Scientist: The target is PhnG, a phosphonate C-P lyase system protein from Staphylococcaceae.

Target sequence: MNKKRWTSLFIKYGKEEATDFLDTYRNAVPFQIISEPTEGLTMIKVREHAENSLFYIGEMLVTETKIRQEQTIGLGVVKGSNRNLSMAVAFIDLCFSLDLLTDELEQILESLEVKEAAYIEARTQEILKTKVDFDMMAE

Starting nanobody: QVQLQESGGGLVEAGGSLRLSCLGSGLFFLLREYGWFRQAPGKEREFVASIRRSGGSTNYADSVKGRFTISRDNAKNTVYLQMSSLKPEDTAVYYCAGYRRRSGYVWGQGTQVTVSS

The predicted pose of the binder on its target:
Amino acid sequence: MNKKRWTSLFIKYGKEEATDFLDTYRNAVPFQIISEPTEGLTMIKVREHAENSLFYIGEMLVTETKIRQEQTIGLGVVKGSNRNLSMAVAFIDLCFSLDLLTDELEQILESLEVKEAAYIEARTQEILKTKVDFDMMAE
Amino acid sequence: QVQLQESGGGLVEAGGSLRLSCLGSGLFFLLREYGWFRQAPGKEREFVASIRRSGGSTNYADSVKGRFTISRDNAKNTVYLQMSSLKPEDTAVYYCAGYRRRSGYVWGQGTQVTVSS
């Protein structure tokens, strides 16, 4: 599972699981904080088809954290103002980069994939229900 | 730094038993899997046994099944290889290893096991 995928799962479905993981294991994996959790704006980019160039179409508030264990960096960038989640994602990134606690992390991520599937199913049922009601009204 | 230190090697008669220990330090106890490998003179290093950190699942080379047992003591941060019914062909340097998916195995310094006939 690549970094974009597991980061999305934690941010969307696993905020508590991410922060609980940090609290559970932070004393077992010593690290230095290089950049404290800090809010900032990042540009939203879109690739233009005709010339294959990038545009900025807006800005998004993020919280960014950078930590290090010896020569290995963990980086946590999360949408919004959430310092604890940013730190937790940085720590998880560090653990993956060091190949530490990967079975524990994979078990959590599998549970988050189940949450994602349940969310998608529930949303699909709501969309289908709304469409049926609308069609009945229009007819 | 993360280090592995093997101990318990020595000279033993055929049919005898020996227990190897691997003490890990630093972050090695957070790796997903530990193993034992061995290397006889003039041969390539070969897999002997492995144990998962989580759940304790084990795997063995066919040549040692039923004779060797790998185990782990989380409180002592130690991985063991209990060897029994030893044969002269078990003579080798035994290495403890921690598995890292990205960088491959991390090795200890090895401990000599010599089985006399």

Colleague: All structures and binding changes here are computational predictions rather than experimental observations.

Scientist: Numbering sequentially along each chain, what happens with histidine in place of Leu27 and isoleucine in place of Arg32, both in the binder's CDR1?

Colleague: The candidate ranks worse than the start. Leu27 packs against the target's Val29, Gln69 and Leu100, while Arg32 forms salt bridges with its Asp103 and Glu106. The pair gives up a hydrophobic side chain and a positive charge, but without a reliable pose, neither loss can be singled out.

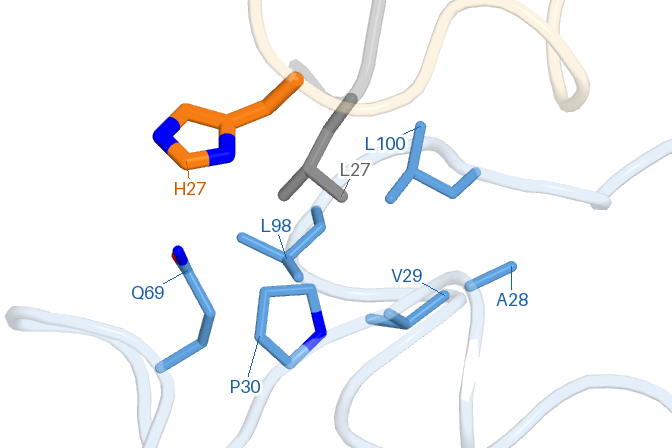
Histidine in place of Leu27 near the target's Val29, Gln69 and Leu100, with the old side chain gray, the new one orange and target residues blue. Each close-up shows one of several predicted models, with close polar atoms joined by dashes; the text follows the consensus of the predictions, so the two can differ.

Scientist: What about tryptophan in place of Leu30 in CDR1, with histidine in place of Arg102 in CDR3?

Colleague: The calculation disfavors it. Leu30 lies against the target's Ala28, Leu100 and Leu101, and Arg102 hydrogen-bonds through its backbone to the target's Asp99. Tryptophan may be too bulky, though the candidate's placement is too uncertain to tell.

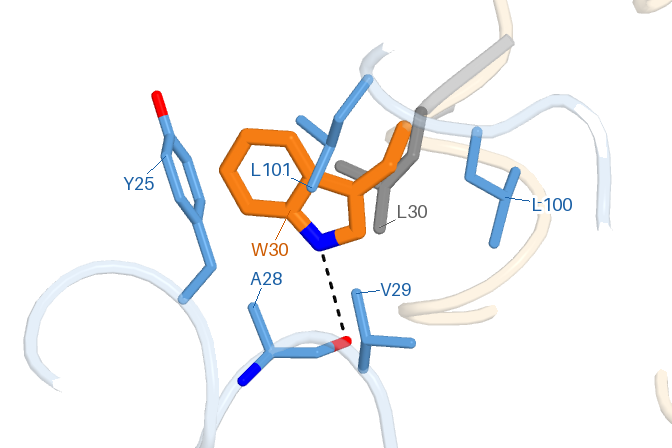
Tryptophan in place of Leu30, with the target's Ala28, Leu100 and Leu101.

Scientist: And threonine in place of Leu27, with leucine in place of Arg102?

Colleague: Predicted binding is reduced, again with no dependable pose. Threonine offers less nonpolar surface to the target's Val29 and Leu100, and leucine removes a positive charge near its Asp99. Either could matter.

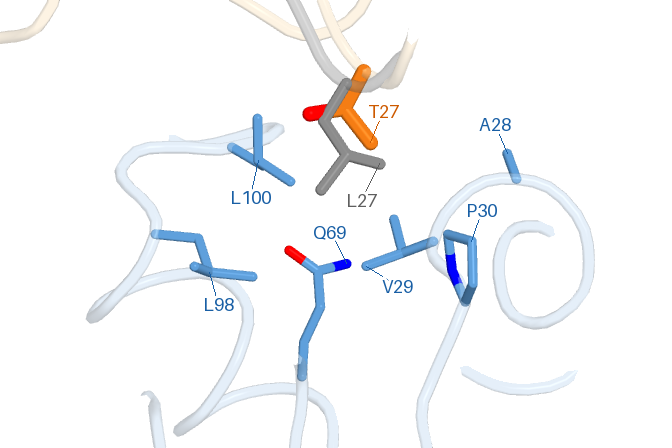
Threonine in place of Leu27, near the target's Val29, Gln69 and Leu100.

Scientist: Suppose tyrosine goes in place of both Leu30 and, in CDR2, Arg52?

Colleague: That is predicted to destabilize the complex. Tyrosine cannot reproduce Arg52's salt bridge with the target's Asp103, and a ring may fit poorly where Leu30 sits. Both are inferences, since the binding arrangement is unresolved.

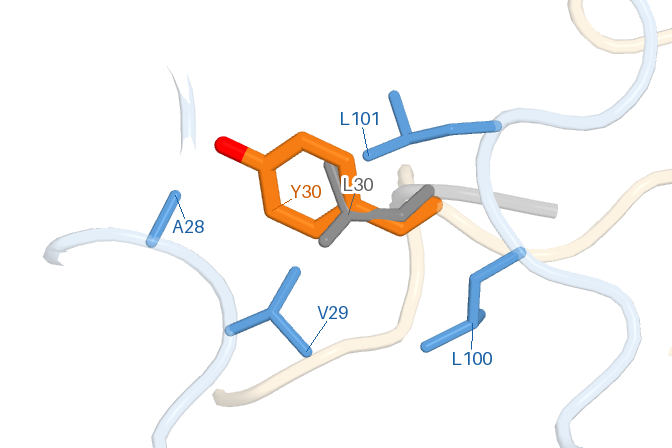
Tyrosine in place of Leu30, beside the target's Ala28, Leu100 and Leu101.

Scientist: How does glutamate in place of Leu27 fare, with tyrosine in place of CDR2's Arg53?

Colleague: It ranks worse, so the start remains the best design so far. Arg53 pairs with the target's Glu104. Removing that charge while putting an acid at a hydrophobic contact plausibly suits this acidic surface poorly, but no trustworthy pose confirms it.

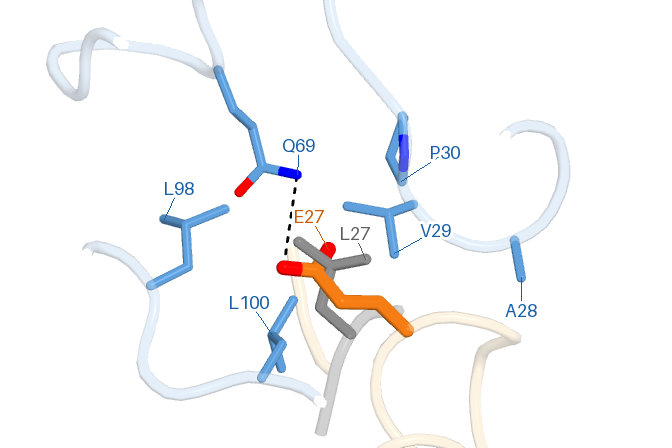
Glutamate in place of Leu27, near the target's Val29, Gln69 and Leu100.

Scientist: What of tyrosine in place of Leu31 in CDR1, and lysine in place of Arg100 in CDR3?

Colleague: The calculation strongly favors this candidate, and both substitutions carry forward. Tyr31 rests on the target's Leu100, as leucine did. Lys100 keeps arginine's packing against the target's Asp99 and adds a hydrogen bond to the backbone of its Leu98. The binder's Ser103 also gains a backbone hydrogen bond to Asp99, while Leu30 loses its backbone bond to the target's Leu101 and Arg32 its bridge to Glu106. Firmer CDR3 anchoring may outweigh those losses, but the two substitutions' contributions cannot be separated.

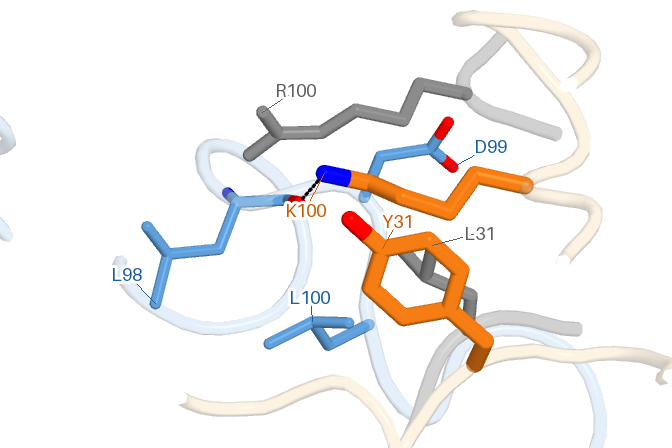
Lysine in place of Arg100 and tyrosine in place of Leu31, with the target's Leu98, Asp99 and Leu100.

Scientist: Staying in CDR3, what about lysine in place of Arg101 and histidine in place of Arg102?

Colleague: Predicted binding is improved, making this the best design so far. Lys101 retains the salt bridge with the target's Glu106, now also packs against it, and makes a backbone hydrogen bond to Asp99. His102 keeps arginine's packing and backbone bond to that same aspartate. The shorter side chains may sit more snugly, although the gain belongs to the pair.

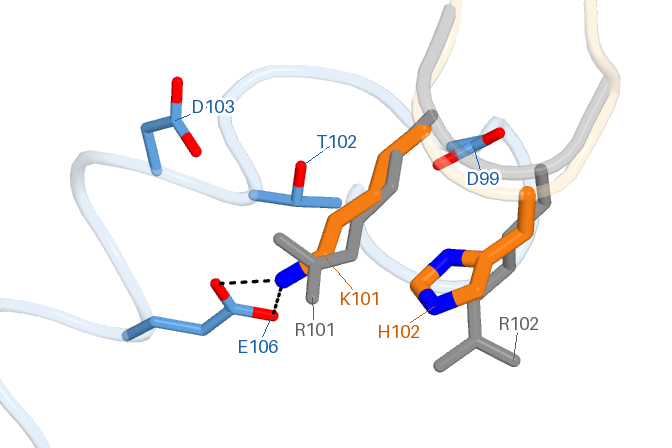
Lysine in place of Arg101 and histidine in place of Arg102, with the target's Asp99, Asp103 and Glu106.

Scientist: What does leucine in place of Arg53 do alone?

Colleague: It is expected to reduce affinity. The salt bridge to the target's Glu104 disappears, and leucine only grazes that residue and Leu101. The binder's Ser54 picks up packing on the target's Asp103 and a hydrogen bond to Gln107, apparently too little to compensate.

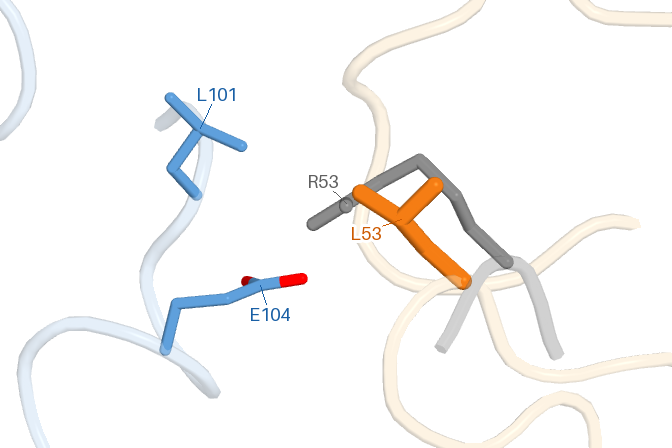
Leucine in place of Arg53, beside the target's Leu101 and Glu104.

Scientist: And leucine in place of both Tyr31 and Arg32?

Colleague: That ranks far worse. The binder shifts: Leu31 now contacts the target's Ala28, Leu100 and Leu101, and the binder's Phe28 meets the target's Val29, Gln69 and Leu100. However, Leu27 and Leu30 lose packing, and Leu32 cannot maintain the salt bridge to Asp103. The new hydrophobic contacts seem a poor trade for the previous arrangement.

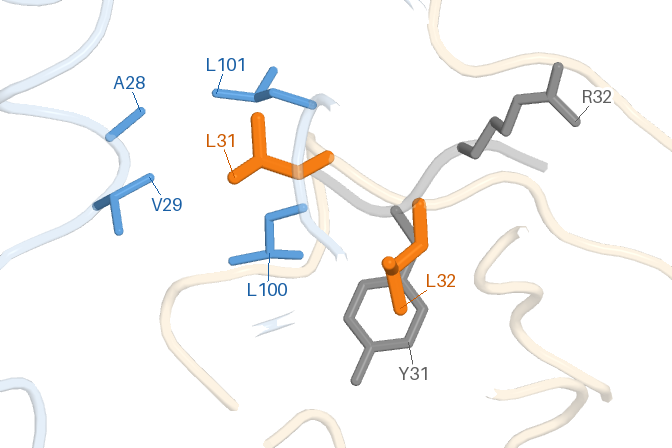
Leucine in place of Tyr31 and Arg32, with the old binder laid onto the new pose near the target's Ala28, Leu100 and Leu101.

Scientist: What about isoleucine in place of Leu27?

Colleague: Predicted binding is sharply reduced. Both isomers pack against the target's Leu100, and the only contact lost is Lys101's packing on the target's Glu106. Branching nearer the backbone might disturb CDR1, but the contacts don't explain so large a drop.

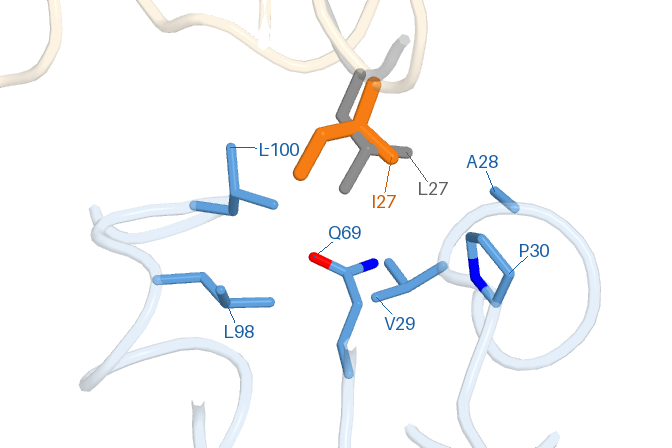
Isoleucine in place of Leu27, near the target's Val29, Leu98 and Leu100.

Scientist: How about arginine in place of the binder's Tyr99, in CDR3?

Colleague: This is expected to enhance affinity, and it joins the best design so far. Neither residue touches the target consistently. Lys100 gains packing on the target's Leu100, while Lys101 no longer packs on Glu106 and Ser103 loses its hydrogen bonds to Asp99. The contacts give no clear explanation; added positive charge facing an acidic surface, or a reshaped loop, might help.

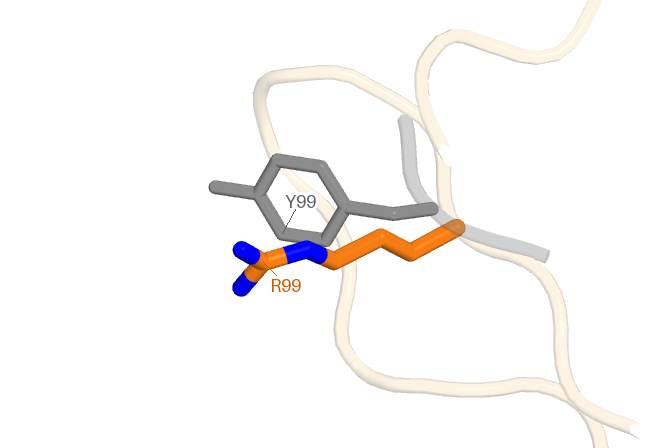
Arginine in place of Tyr99, with no target residue close enough to be drawn.

Scientist: In CDR2, what happens with asparagine in place of Arg52 and isoleucine in place of Ser54?

Colleague: The pair is strongly disfavored by the calculation. By now Arg52 only brushes the target's Asp103, and asparagine makes no lasting contact. Ile54 packs against Asp103 and Glu104, which serine scarcely reached. Losing a positive charge while pressing a nonpolar group against two carboxylates could be costly.

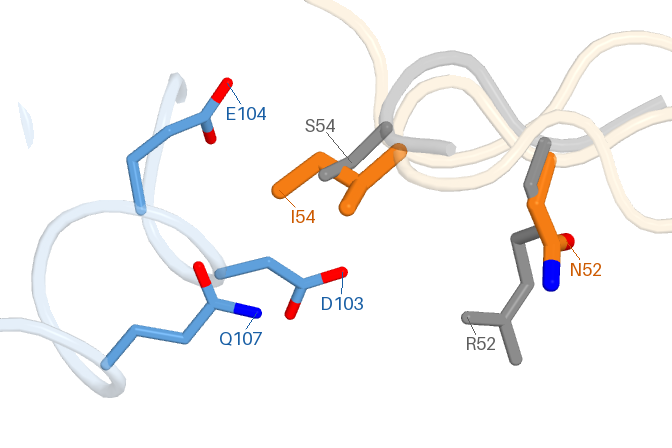
Isoleucine in place of Ser54 and asparagine in place of Arg52, with the target's Asp103, Glu104 and Gln107.

Scientist: And isoleucine in place of Leu27, now that Arg99 is present?

Colleague: It ranks worse here too, though less severely. Isoleucine still meets the target's Leu100, but Tyr31 loses its packing there. The two results suggest that leucine's shape matters as well as its hydrophobicity.

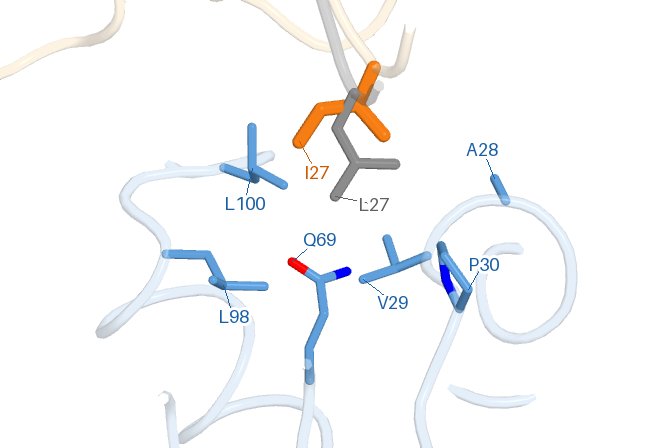
Isoleucine in place of Leu27, with the target's Val29, Leu98 and Leu100.

Scientist: What about glutamine in place of Arg53?

Colleague: The substitution is predicted to destabilize the complex. Glutamine makes only glancing contact with the target's Leu101 and Glu104, and the salt bridge is gone. Leu30 regains its contacts with the target's Leu101 and Arg32 its bridge to Glu106, while Lys100 loses packing on the target's Leu100. Since polar and nonpolar replacements both fall short, charge is probably what counts at position 53.

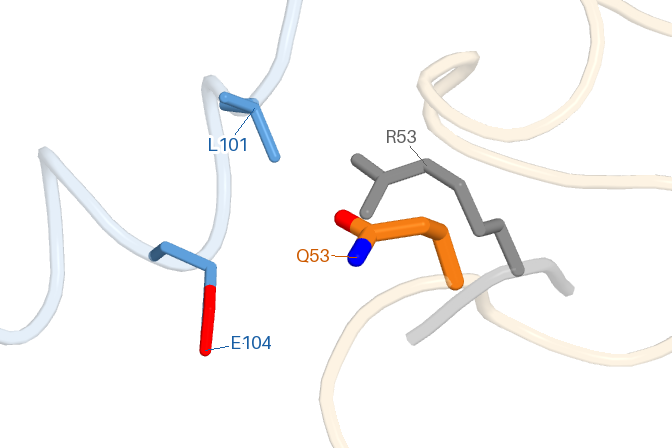
Glutamine in place of Arg53, beside the target's Leu101 and Glu104.

Scientist: In CDR1, how does arginine in place of Phe29 do, with proline in place of Tyr31?

Colleague: It is expected to reduce affinity greatly. Phe29 covers the target's Ala28 and Tyr31 its Leu100. Both rings are removed, and proline may bend the loop, but with no credible pose the cause stays uncertain.

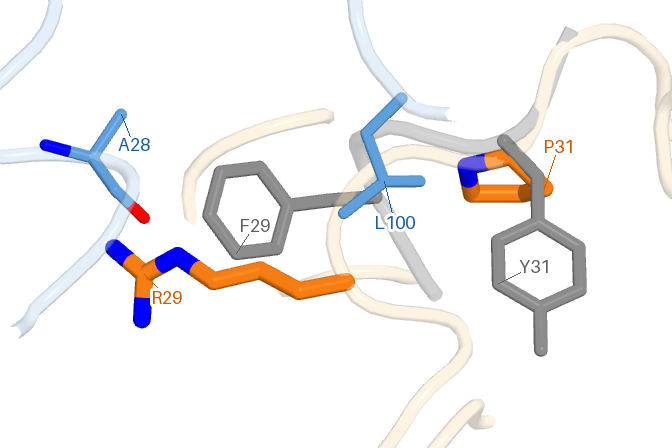
Arginine in place of Phe29 and proline in place of Tyr31, laid onto the earlier design's pose by the target's Ala28 and Leu100.

Scientist: And alanine in place of Leu30?

Colleague: That candidate ranks far worse and cannot be placed reliably. Alanine's methyl group is probably too small to span the target's Ala28 and Leu100 as leucine does.

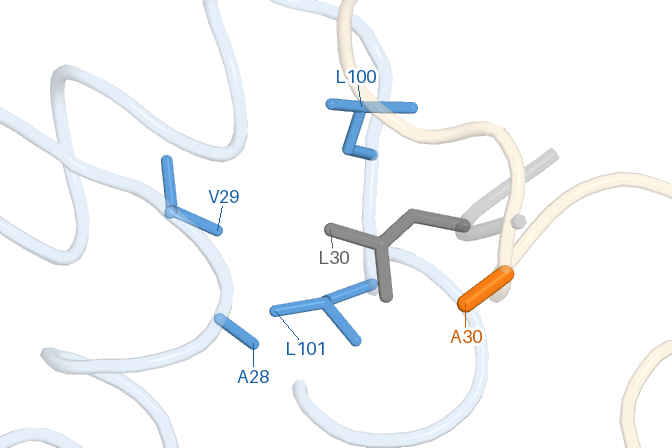
Alanine in place of Leu30, laid onto the earlier design's pose near the target's Ala28 and Leu100.

Scientist: Which design comes out best overall?

Colleague: The one carrying Tyr31, Arg99, Lys100, Lys101 and His102. It ranks far better than the start, and its interface is predicted with confidence.

Final nanobody: QVQLQESGGGLVEAGGSLRLSCLGSGLFFLYREYGWFRQAPGKEREFVASIRRSGGSTNYADSVKGRFTISRDNAKNTVYLQMSSLKPEDTAVYYCAGRKKHSGYVWGQGTQVTVSS

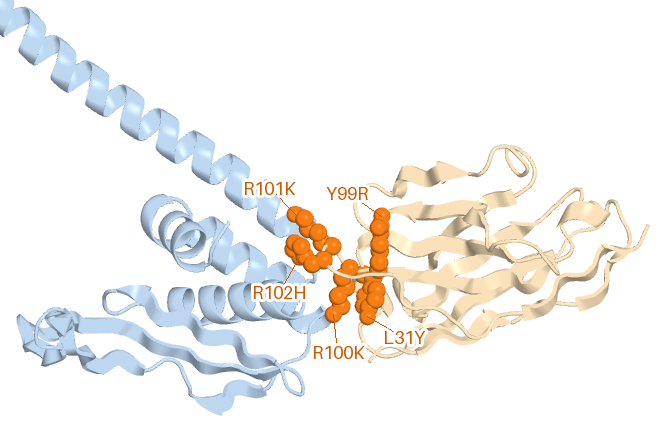
The whole final complex, with the target pale blue, the binder pale orange and side chains that differ from the start as orange spheres.

Scientist: So what does this target want from a binder?

Colleague: The predictions favor hydrophobic cover for the target's Ala28 and Leu100, supplied in CDR1 by leucines at 27 and 30 and aromatic rings at 29 and 31. They also favor positive charges facing its acids: the binder's Arg32 with Asp103, Arg53 with Glu104 and Lys101 with Glu106. In CDR3, Lys100 bonds to the target's Leu98 backbone, the backbones of Lys101 and His102 hold its Asp99, and Arg99 seems to help indirectly. Several of these preferences rest on paired substitutions. The clearest things to avoid, by the calculation, are shrinking Leu30, exchanging Leu27 even for isoleucine, and removing the charge at position 53.